# Substitutions in a nanobody designed against a Tieghemostelium lacteum protein

The starting design was a 120-residue nanobody modelled against a protein from Tieghemostelium lacteum annotated as glutathione-dependent formaldehyde-activating. All structures here were computed, and every change in binding is a prediction rather than a measurement.

Target sequence: MFEIHFNKHLLQTFKMSTTEDQQKQQLKTYNGSCHCKAITYEAEMDLSQGTGKCNCSICFKSRNWIAFIKDVNQFKLLTGKEMLGNYQFGKKTCTHHFCKACGVRVYLYGNMGNFDFICLNVPTIDNLSQKEFSELTIKCSNGASDDFYNQPEFFSHL

Starting nanobody: QVQLQESGGGLVQPGGSLRLSCAASGSISKFPLLGWYRQDPGKGRELVALIFGFFAIFYAGSVKGRFTISRDNAKNTVYLEMSSLKPEDTAVYYCNAGRSYSPDGGNIFWGQGTQVTVSS

Modelled complex:
């Protein structure tokens, strides 16, 4: 009965999802770039932890699909620092970095006091196949309604 | 603006369990980053567990498998369930809420901390 099907399914799935979130982190090394290759990077991260999209205006207009890097030392910009464009708004806690030549968003850097982080633009990763991209878990948040914890009603276009 | 108040700390024997709670004075749904940090005397605060919105939950390697962070946005409360506690888990534990955008208010908030002591 509570097996589940949505593939997923009920309460047991959510309990097991919490347990899976506690499983050993599997860091792998990824290399990435903007389209014109002027900006390149290396990142250590565990993409099985999940990826995200959001309907807030900056994420929707930029088509962000992000992976979270909780330790900024896991990210190394290798080339193209001089080609990074910077965009900030509001309290300027986050800097959105894009390539000034080709326009591709590469990552954002955020600072929350004693905590810095990176959100990487997943499509800029070069060492994943299309099949591997298609297998990543993507969750959509309702940032447009200032609610980062619930899926919006309409999300298939994100 | 939000005020965060931790509770649930205390003295416990090794192998024991505690549940920390962080009550927020307002909505936590607008904070994509919710976390627990801890601090030993004389050291900086280190991340213990972090919720990144709907997308991800992260744990420090030293607590993975023993600690669980969770949230109840209807009650504006963040939790840290701690099990299999070890003496090295002794620290002051702090709740934190952060967001990348705030047109009118602050965007990074800390609680005052709650002491956890694990001793035989």
């Amino acid at each position: 009965m509570f097996e589940i099907h949505f593939n997923k399914h009920l309460l047991q799935t959510f309990k097991m999802s919490t347990t899976e979130d506690q499983q050993k982190q599997q860091l792998k090394t990824y290399n990435g770039s903007c389209h014109c290759k002027a900006i390149t990077y290396e990142a250590e991260m565990d993409l099985s932890q999940g990826t995200g999209k959001c309907n807030c205006s900056i994420c929707f207009k930029s088509r962000n699909w992000i992976a979270f890097i909780k330790d900024v030392n896991q990210f190394k910009l290798l080339t193209g620092k001089e080609m990074l464009g910077n965009y900030q708004f509001g309290k300027k806690t986050c800097t959105h970095h894009f390539c000034k030549a080709c326009g591709v968003r590469v990552y954002l850097y955020g600072n929350m006091g004693n905590f810095d982080f990176i959100c990487l633009n997943v499509p800029t990763i070069d060492n994943l196949s299309q099949k591997e991209f298609s297998e990543l878990t993507i969750k959509c948040s309702n940032g447009a309604s200032d609610d980062f914890y619930n899926q919006p009603e309409f999300f298939s276009h994100l | 603006q939000v005020q965060l108040q931790e509770s649930g700390g205390g003295l416990v024997q090794p192998g024991g369990s505690l549940r920390l709670s962080c009550a927020a004075s307002g909505s936590i749904s607008k904070f994509p980053l919710l976390g627990w940090y801890r601090q030993d005397p004389g050291k900086g605060r280190e991340l213990v567990a972090l919720i990144f919105g709907f997308f991800a939950i992260f744990y420090a390697g030293s607590v993975k498998g023993r600690f669980t962070i969770s949230r109840d946005n209807a009650k504006n409360t963040v939790y840290l369930e701690m099990s299999s506690l070890k003496p090295e888990d002794t620290a002051v534990y702090y709740c934190n809420a952060g967001r990348s955008y705030s047109p009118d208010g602050g965007n990074i908030f800390w609680g005052q901390g709650t002491q956890v002591t694990v001793s035989s």

Residues are numbered sequentially along each chain, without an antibody numbering scheme.

The nanobody used all three binding loops. CDR1 ran along target residues Asp146 to Tyr149, forming backbone hydrogen bonds, while its Leu33 reached the target's Phe68, Met112 and Phe117. CDR2 presented four phenylalanines, at positions 52, 54, 55 and 58, to a surface that included the target's Ile66, Phe68, Lys70 and Lys139 to Ser141. CDR3 lay near the target's Lys91, Thr93 and Cys94, and the framework added contacts with target Gln22, Asn114 and Phe115.

Each step made one substitution in the best design so far, called the reference, and was compared with it. The starting design was the first reference.

## Step 1: F31W

Phe31 in CDR1, whose backbone formed a hydrogen bond with the target's Tyr149, was replaced by tryptophan. The substitution was predicted to diminish binding, and the reference stayed the same.

The variant could not be placed reliably on the target, so its contacts offered no explanation. One possibility is that the larger ring disturbed the loop shape that presented the backbone to the target.

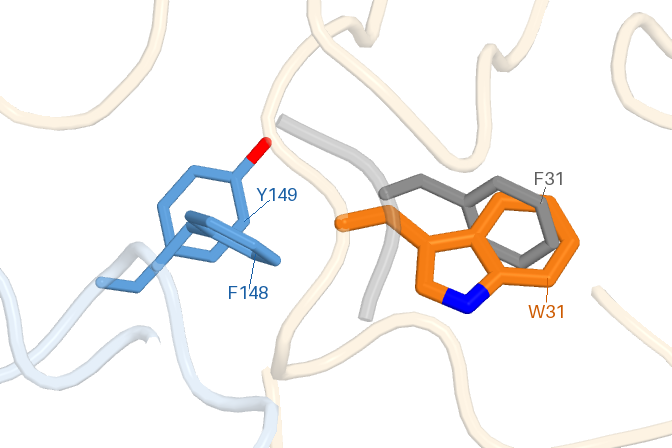
F31W near target Phe148 and Tyr149, with the variant laid onto the earlier design's pose, the old side chain in gray, the new one in orange and target residues in blue. Only one of the repeated predictions is pictured each time, with dashes for its possible hydrogen bonds; the text counts only contacts that most of the models share.

## Step 2: L34F

Leu34, also in CDR1, rested against the target's Tyr149 and was changed to phenylalanine. Predicted binding diminished, and leucine was kept.

The new ring only grazed Tyr149. Elsewhere, the binder's Leu33 gained contact with target Phe115 and its Tyr37 formed a hydrogen bond with target Asn114, while its Phe55 lost target Ser141. A rigid ring probably fitted this space less well than the branched leucine did.

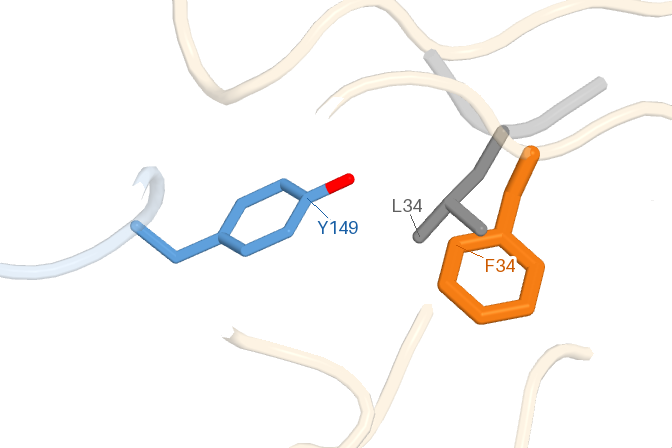
Close-up of L34F beside target Tyr149.

## Step 3: F55N

Phe55 in CDR2 lay against the target's Gly52, Lys139 and Ser141. Asparagine in its place was predicted to diminish binding sharply, and the substitution was dropped.

No dependable bound arrangement emerged. A phenyl ring can cover the exposed backbone of a glycine and the hydrocarbon part of a lysine, and a short polar amide probably could not replace that coverage.

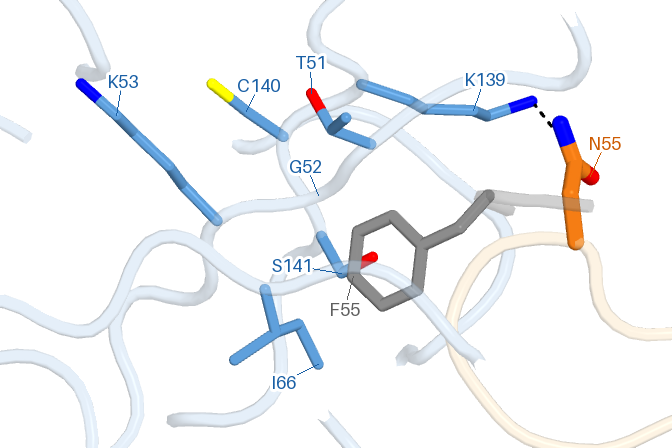
Close-up of F55N among target residues including Gly52, Ile66, Lys139 and Ser141.

## Step 4: F55D

The same Phe55 was next changed to aspartate, putting a negative charge where the ring had met target Gly52, Lys139 and Ser141. The prediction was for greatly diminished binding, so the starting design remained the reference.

Again the position of the nanobody was uncertain. Aspartate could in principle pair with the target's Lys139, but no benefit appeared. Both results at position 55 suggested a need for a large nonpolar surface.

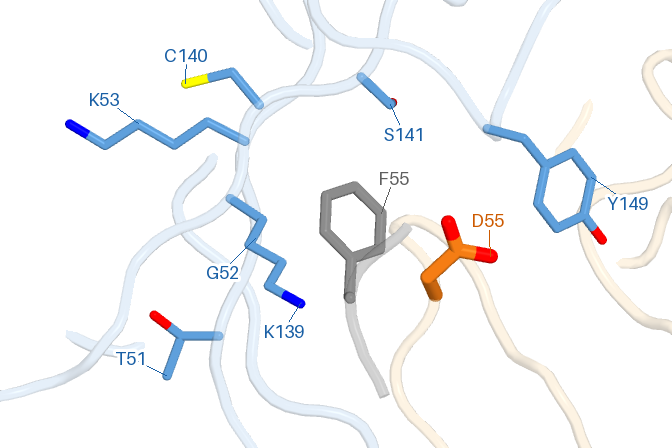
F55D, with the variant laid onto the earlier design's pose, near target Gly52, Lys139 and Ser141.

## Step 5: Y59E

Tyr59, at the end of CDR2, leaned on Gln22 in a target helix and was replaced by glutamate. This was predicted to diminish binding and was not carried forward.

Glu59 made no consistent contact with the target. The broad face of tyrosine likely gave the glutamine something to lie against, whereas a flexible, charged side chain would tend to favor water.

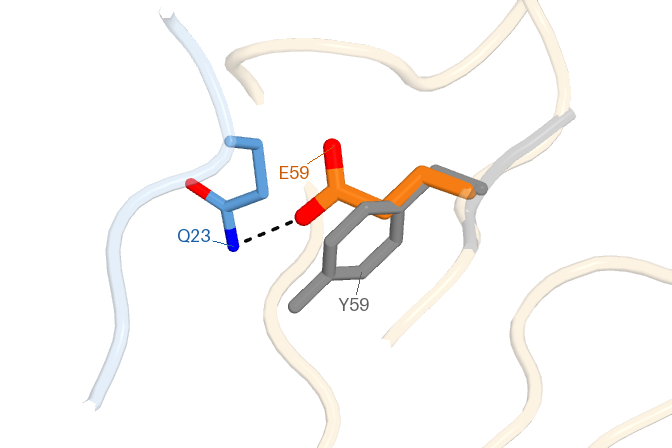
Y59E near target Gln23, with the old binder laid onto the new pose.

## Step 6: S100M

Ser100 in CDR3, which touched the target's Cys94, was changed to methionine. A large boost in binding was predicted, and this variant became the reference.

Met100 kept the contact with Cys94, reached target Phe117 and formed a backbone hydrogen bond with target Thr93. The binder's Leu33 also picked up target Phe115, although its Phe55 lost target Ser141. The long, flexible, nonpolar side chain probably filled a hydrophobic space that serine was too short to occupy.

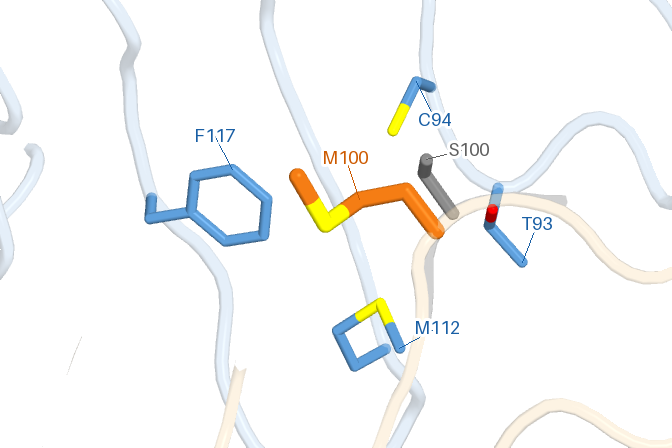
Close-up of S100M with target Thr93, Cys94, Met112 and Phe117.

## Step 7: L33F

In the new reference, Leu33 of CDR1 contacted the target's Met112 and Phe115. Exchanging it for phenylalanine was predicted to boost binding, and the design carrying S100M + L33F became the reference.

Phe33 held both contacts and added target Phe68 and Phe117. Nearby, binder residues Phe55, Ala56 and Ile108 gained target Ile66, Phe68 and Asn114, respectively. The binder's Lys30 lost its backbone hydrogen bond with target Asp146, and its Tyr37 lost packing against target Asn114 and Phe115. The likely reason for the net gain was that an aromatic ring filled this cluster of phenylalanines and methionine more completely than leucine.

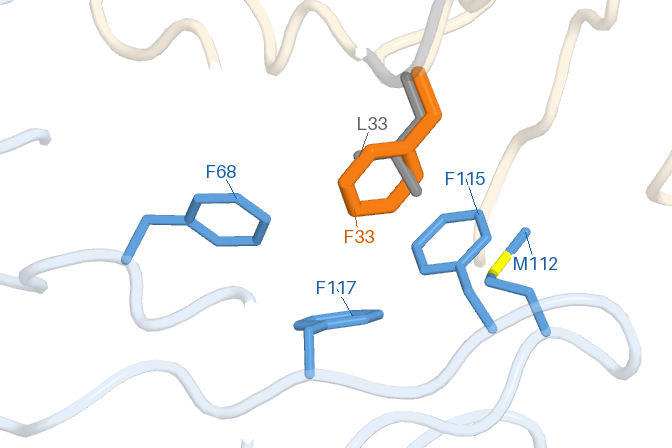
Close-up of L33F with target Phe68, Met112, Phe115 and Phe117.

## Step 8: P103G

Pro103 in CDR3 had no lasting contact with the target and was replaced by glycine. Predicted binding was essentially unchanged, and proline stayed.

Gly103 made no lasting contact either. Glycine allows much more backbone freedom than proline, but that seemed to matter little in a part of the loop away from the interface.

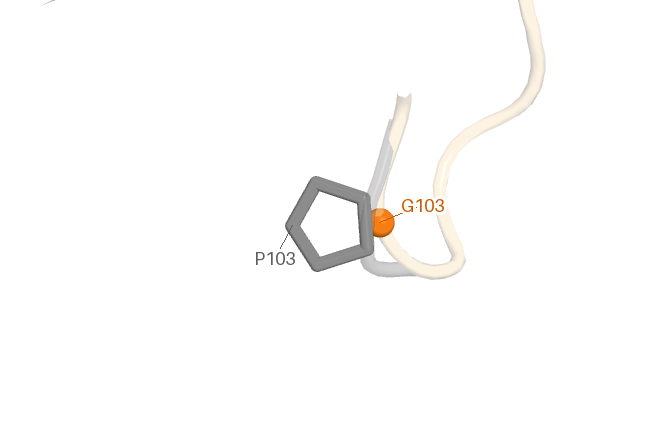
Close-up of P103G, with no target residue near enough to be drawn.

## Step 9: N107L

Asn107 in CDR3, which formed a hydrogen bond with the target's Thr93, was changed to leucine. The substitution was predicted neither to boost nor to diminish binding appreciably, and it was not retained.

Leu107 rested against target Lys91 instead, and the binder's framework Thr68 gained a hydrogen bond with target Gln22. The new contacts may have roughly offset the lost bond.

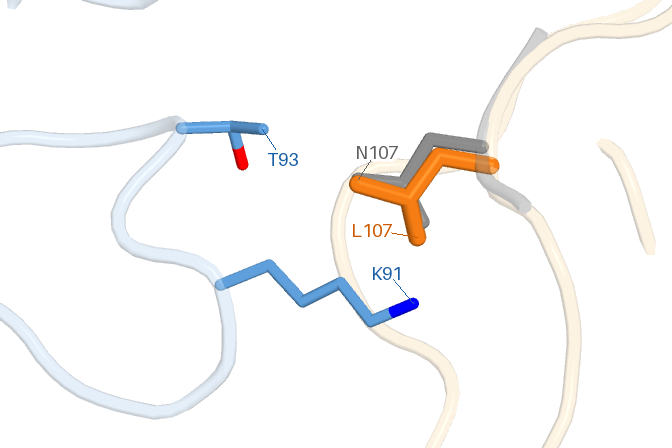
Close-up of N107L with target Lys91 and Thr93.

## Step 10: F52L

Phe52 in CDR2 sat against the target's Ile66, Phe68 and Cys119. With leucine there, binding was predicted to diminish, so the reference was kept.

Leu52 reached only Phe68. The binder's Phe55 lost target Ile66, its Ala56 lost target Phe68, and its Pro32 lost a backbone hydrogen bond with target Tyr149, while its Phe58 gained target Phe68. Leucine was apparently too small to span the patch, and the ring may also have helped position its neighbors.

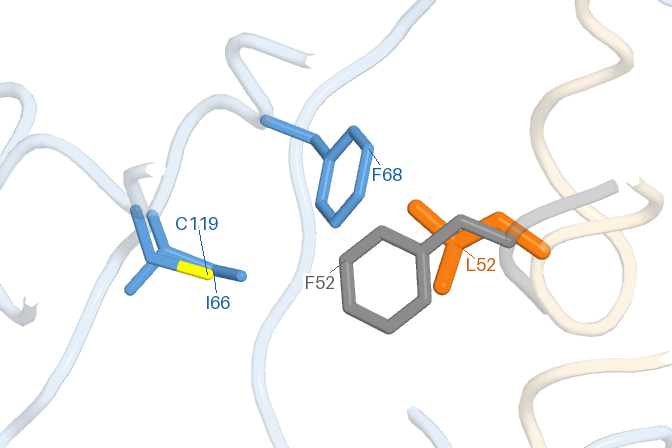
Close-up of F52L with target Ile66, Phe68 and Cys119.

## Step 11: S102E

Ser102 in CDR3 only brushed the target's Lys91 and was replaced by glutamate. Binding was predicted to stay about level, and the substitution was set aside.

Glu102 lay against Lys91, and the binder's Tyr37 regained packing with target Asn114. Despite the opposite charges, no salt bridge was evident. Water competes well for exposed charged groups, which may explain why closer contact brought no advantage.

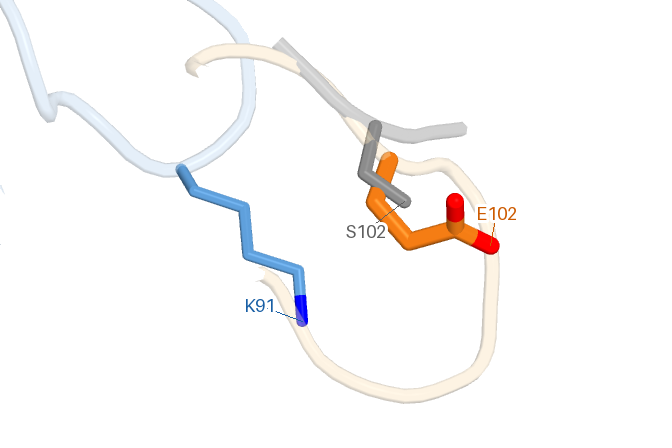
Close-up of S102E beside target Lys91.

## Step 12: F58W

Phe58 in CDR2, which lay against the target's Lys70, was changed to tryptophan. The larger ring was predicted to boost binding, and the reference now carried S100M + L33F + F58W.

Trp58 kept Lys70 and extended to target Asp71, both touching it and forming a hydrogen bond with it. The binder's Tyr37 gained packing with target Asn114 and a hydrogen bond to its backbone, while binder Leu47 lost target Lys70 and binder Asn107 lost its bond to target Thr93. Tryptophan probably suited this site because it offers a flat face for the lysine and a ring NH that can donate a hydrogen bond, which phenylalanine lacks.

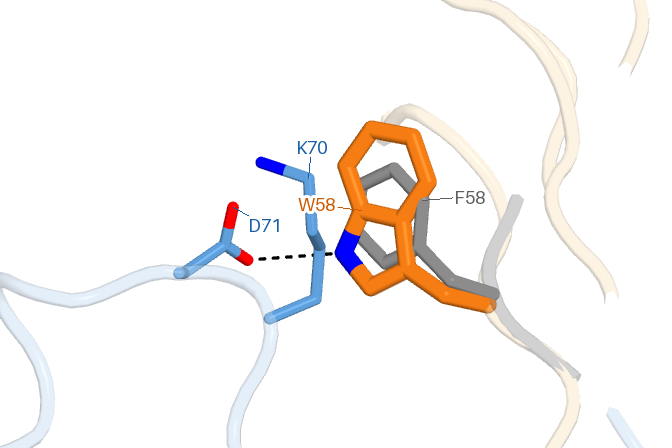
Close-up of F58W with target Lys70 and Asp71.

## Step 13: F33Q

Phe33 in CDR1, in contact with the target's Phe68, Met112, Phe115 and Phe117, was replaced by glutamine. This was predicted to diminish binding severely, and phenylalanine was retained.

Gln33 touched only Phe115. Several other contacts shifted: the binder's Phe52 traded target Ile66 for Phe117, and its Phe54 gained packing with target Phe148 but lost the backbone hydrogen bond to it. A polar amide was probably a poor match for this nonpolar cluster. The predicted order of phenylalanine, then leucine, then glutamine was consistent with a preference for hydrophobic bulk.

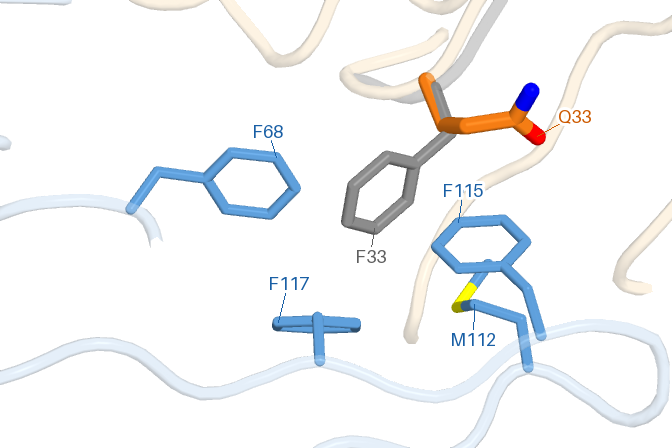
Close-up of F33Q with target Phe68, Met112, Phe115 and Phe117.

## Step 14: G53R

Gly53 in CDR2 made only glancing contact with the target's Phe148 and Tyr149 and was changed to arginine. Little change in binding was predicted, and the reference stood.

Arg53 lay against Phe148 and formed hydrogen bonds with target Ser141 and the backbone of target Lys53. Among other shifts, binder Lys30 recovered its backbone bond with target Asp146, but binder Phe54 lost target Asn150 and Gln151, and binder Lys64 lost target Gln22. The gains may have been cancelled by these losses and by the cost of removing water from a charged group.

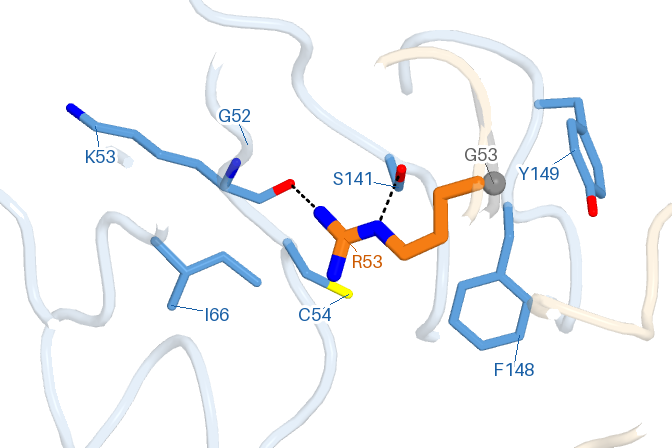
Close-up of G53R among target residues including Lys53, Ser141, Phe148 and Tyr149.

## Step 15: G105S

Gly105 in CDR3, which just skimmed the target's Lys91, was replaced by serine. The predicted effect on binding was negligible, and glycine was kept.

Ser105 had no persistent target contact, and the binder's Lys64 lost its contact with target Gln22. Position 105 appeared too peripheral for a small polar addition to matter.

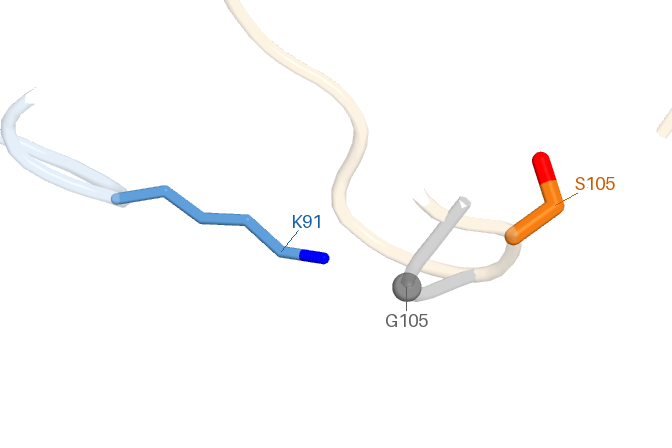
Close-up of G105S near target Lys91.

## The resulting design and the target's preferences

The best design overall carried S100M + L33F + F58W. It was predicted to bind far better than the starting nanobody, and its interface was modelled with confidence.

Final nanobody: QVQLQESGGGLVQPGGSLRLSCAASGSISKFPFLGWYRQDPGKGRELVALIFGFFAIWYAGSVKGRFTISRDNAKNTVYLEMSSLKPEDTAVYYCNAGRMYSPDGGNIFWGQGTQVTVSS

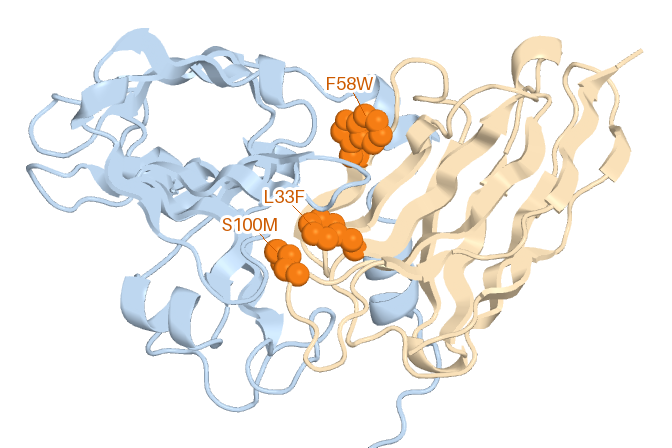
The whole final complex, with the target in pale blue, the binder in pale orange and the side chains of S100M + L33F + F58W as orange spheres.

The predictions favored thorough coverage of the target's hydrophobic surface around Ile66, Phe68, Cys94, Met112, Phe115 and Phe117. On the binder, that meant phenylalanine at positions 33 and 52 and the long nonpolar methionine at 100. They also favored phenylalanine at 55, beside target Gly52 and Lys139, tyrosine at 59, against target Gln22, and tryptophan at 58, where a ring with a hydrogen-bond donor met target Lys70 and Asp71.

Around target Phe148 and Tyr149, the modelled interface included backbone hydrogen bonds from binder residues 29, 31, 32 and 54, along with broad packing by the binder's Phe54, which was never varied. The predictions there favored keeping the binder's Phe31 and Leu34 over bulkier replacements.

The changes predicted to cost the most put polar or charged side chains at binder positions 33 and 55. Shrinking the ring at 52 or replacing the ring at 59 with an acid was also disfavored. Substitutions at 102, 103, 105 and 107 in CDR3, and extra hydrogen bonds from an arginine at 53, offered no predicted advantage.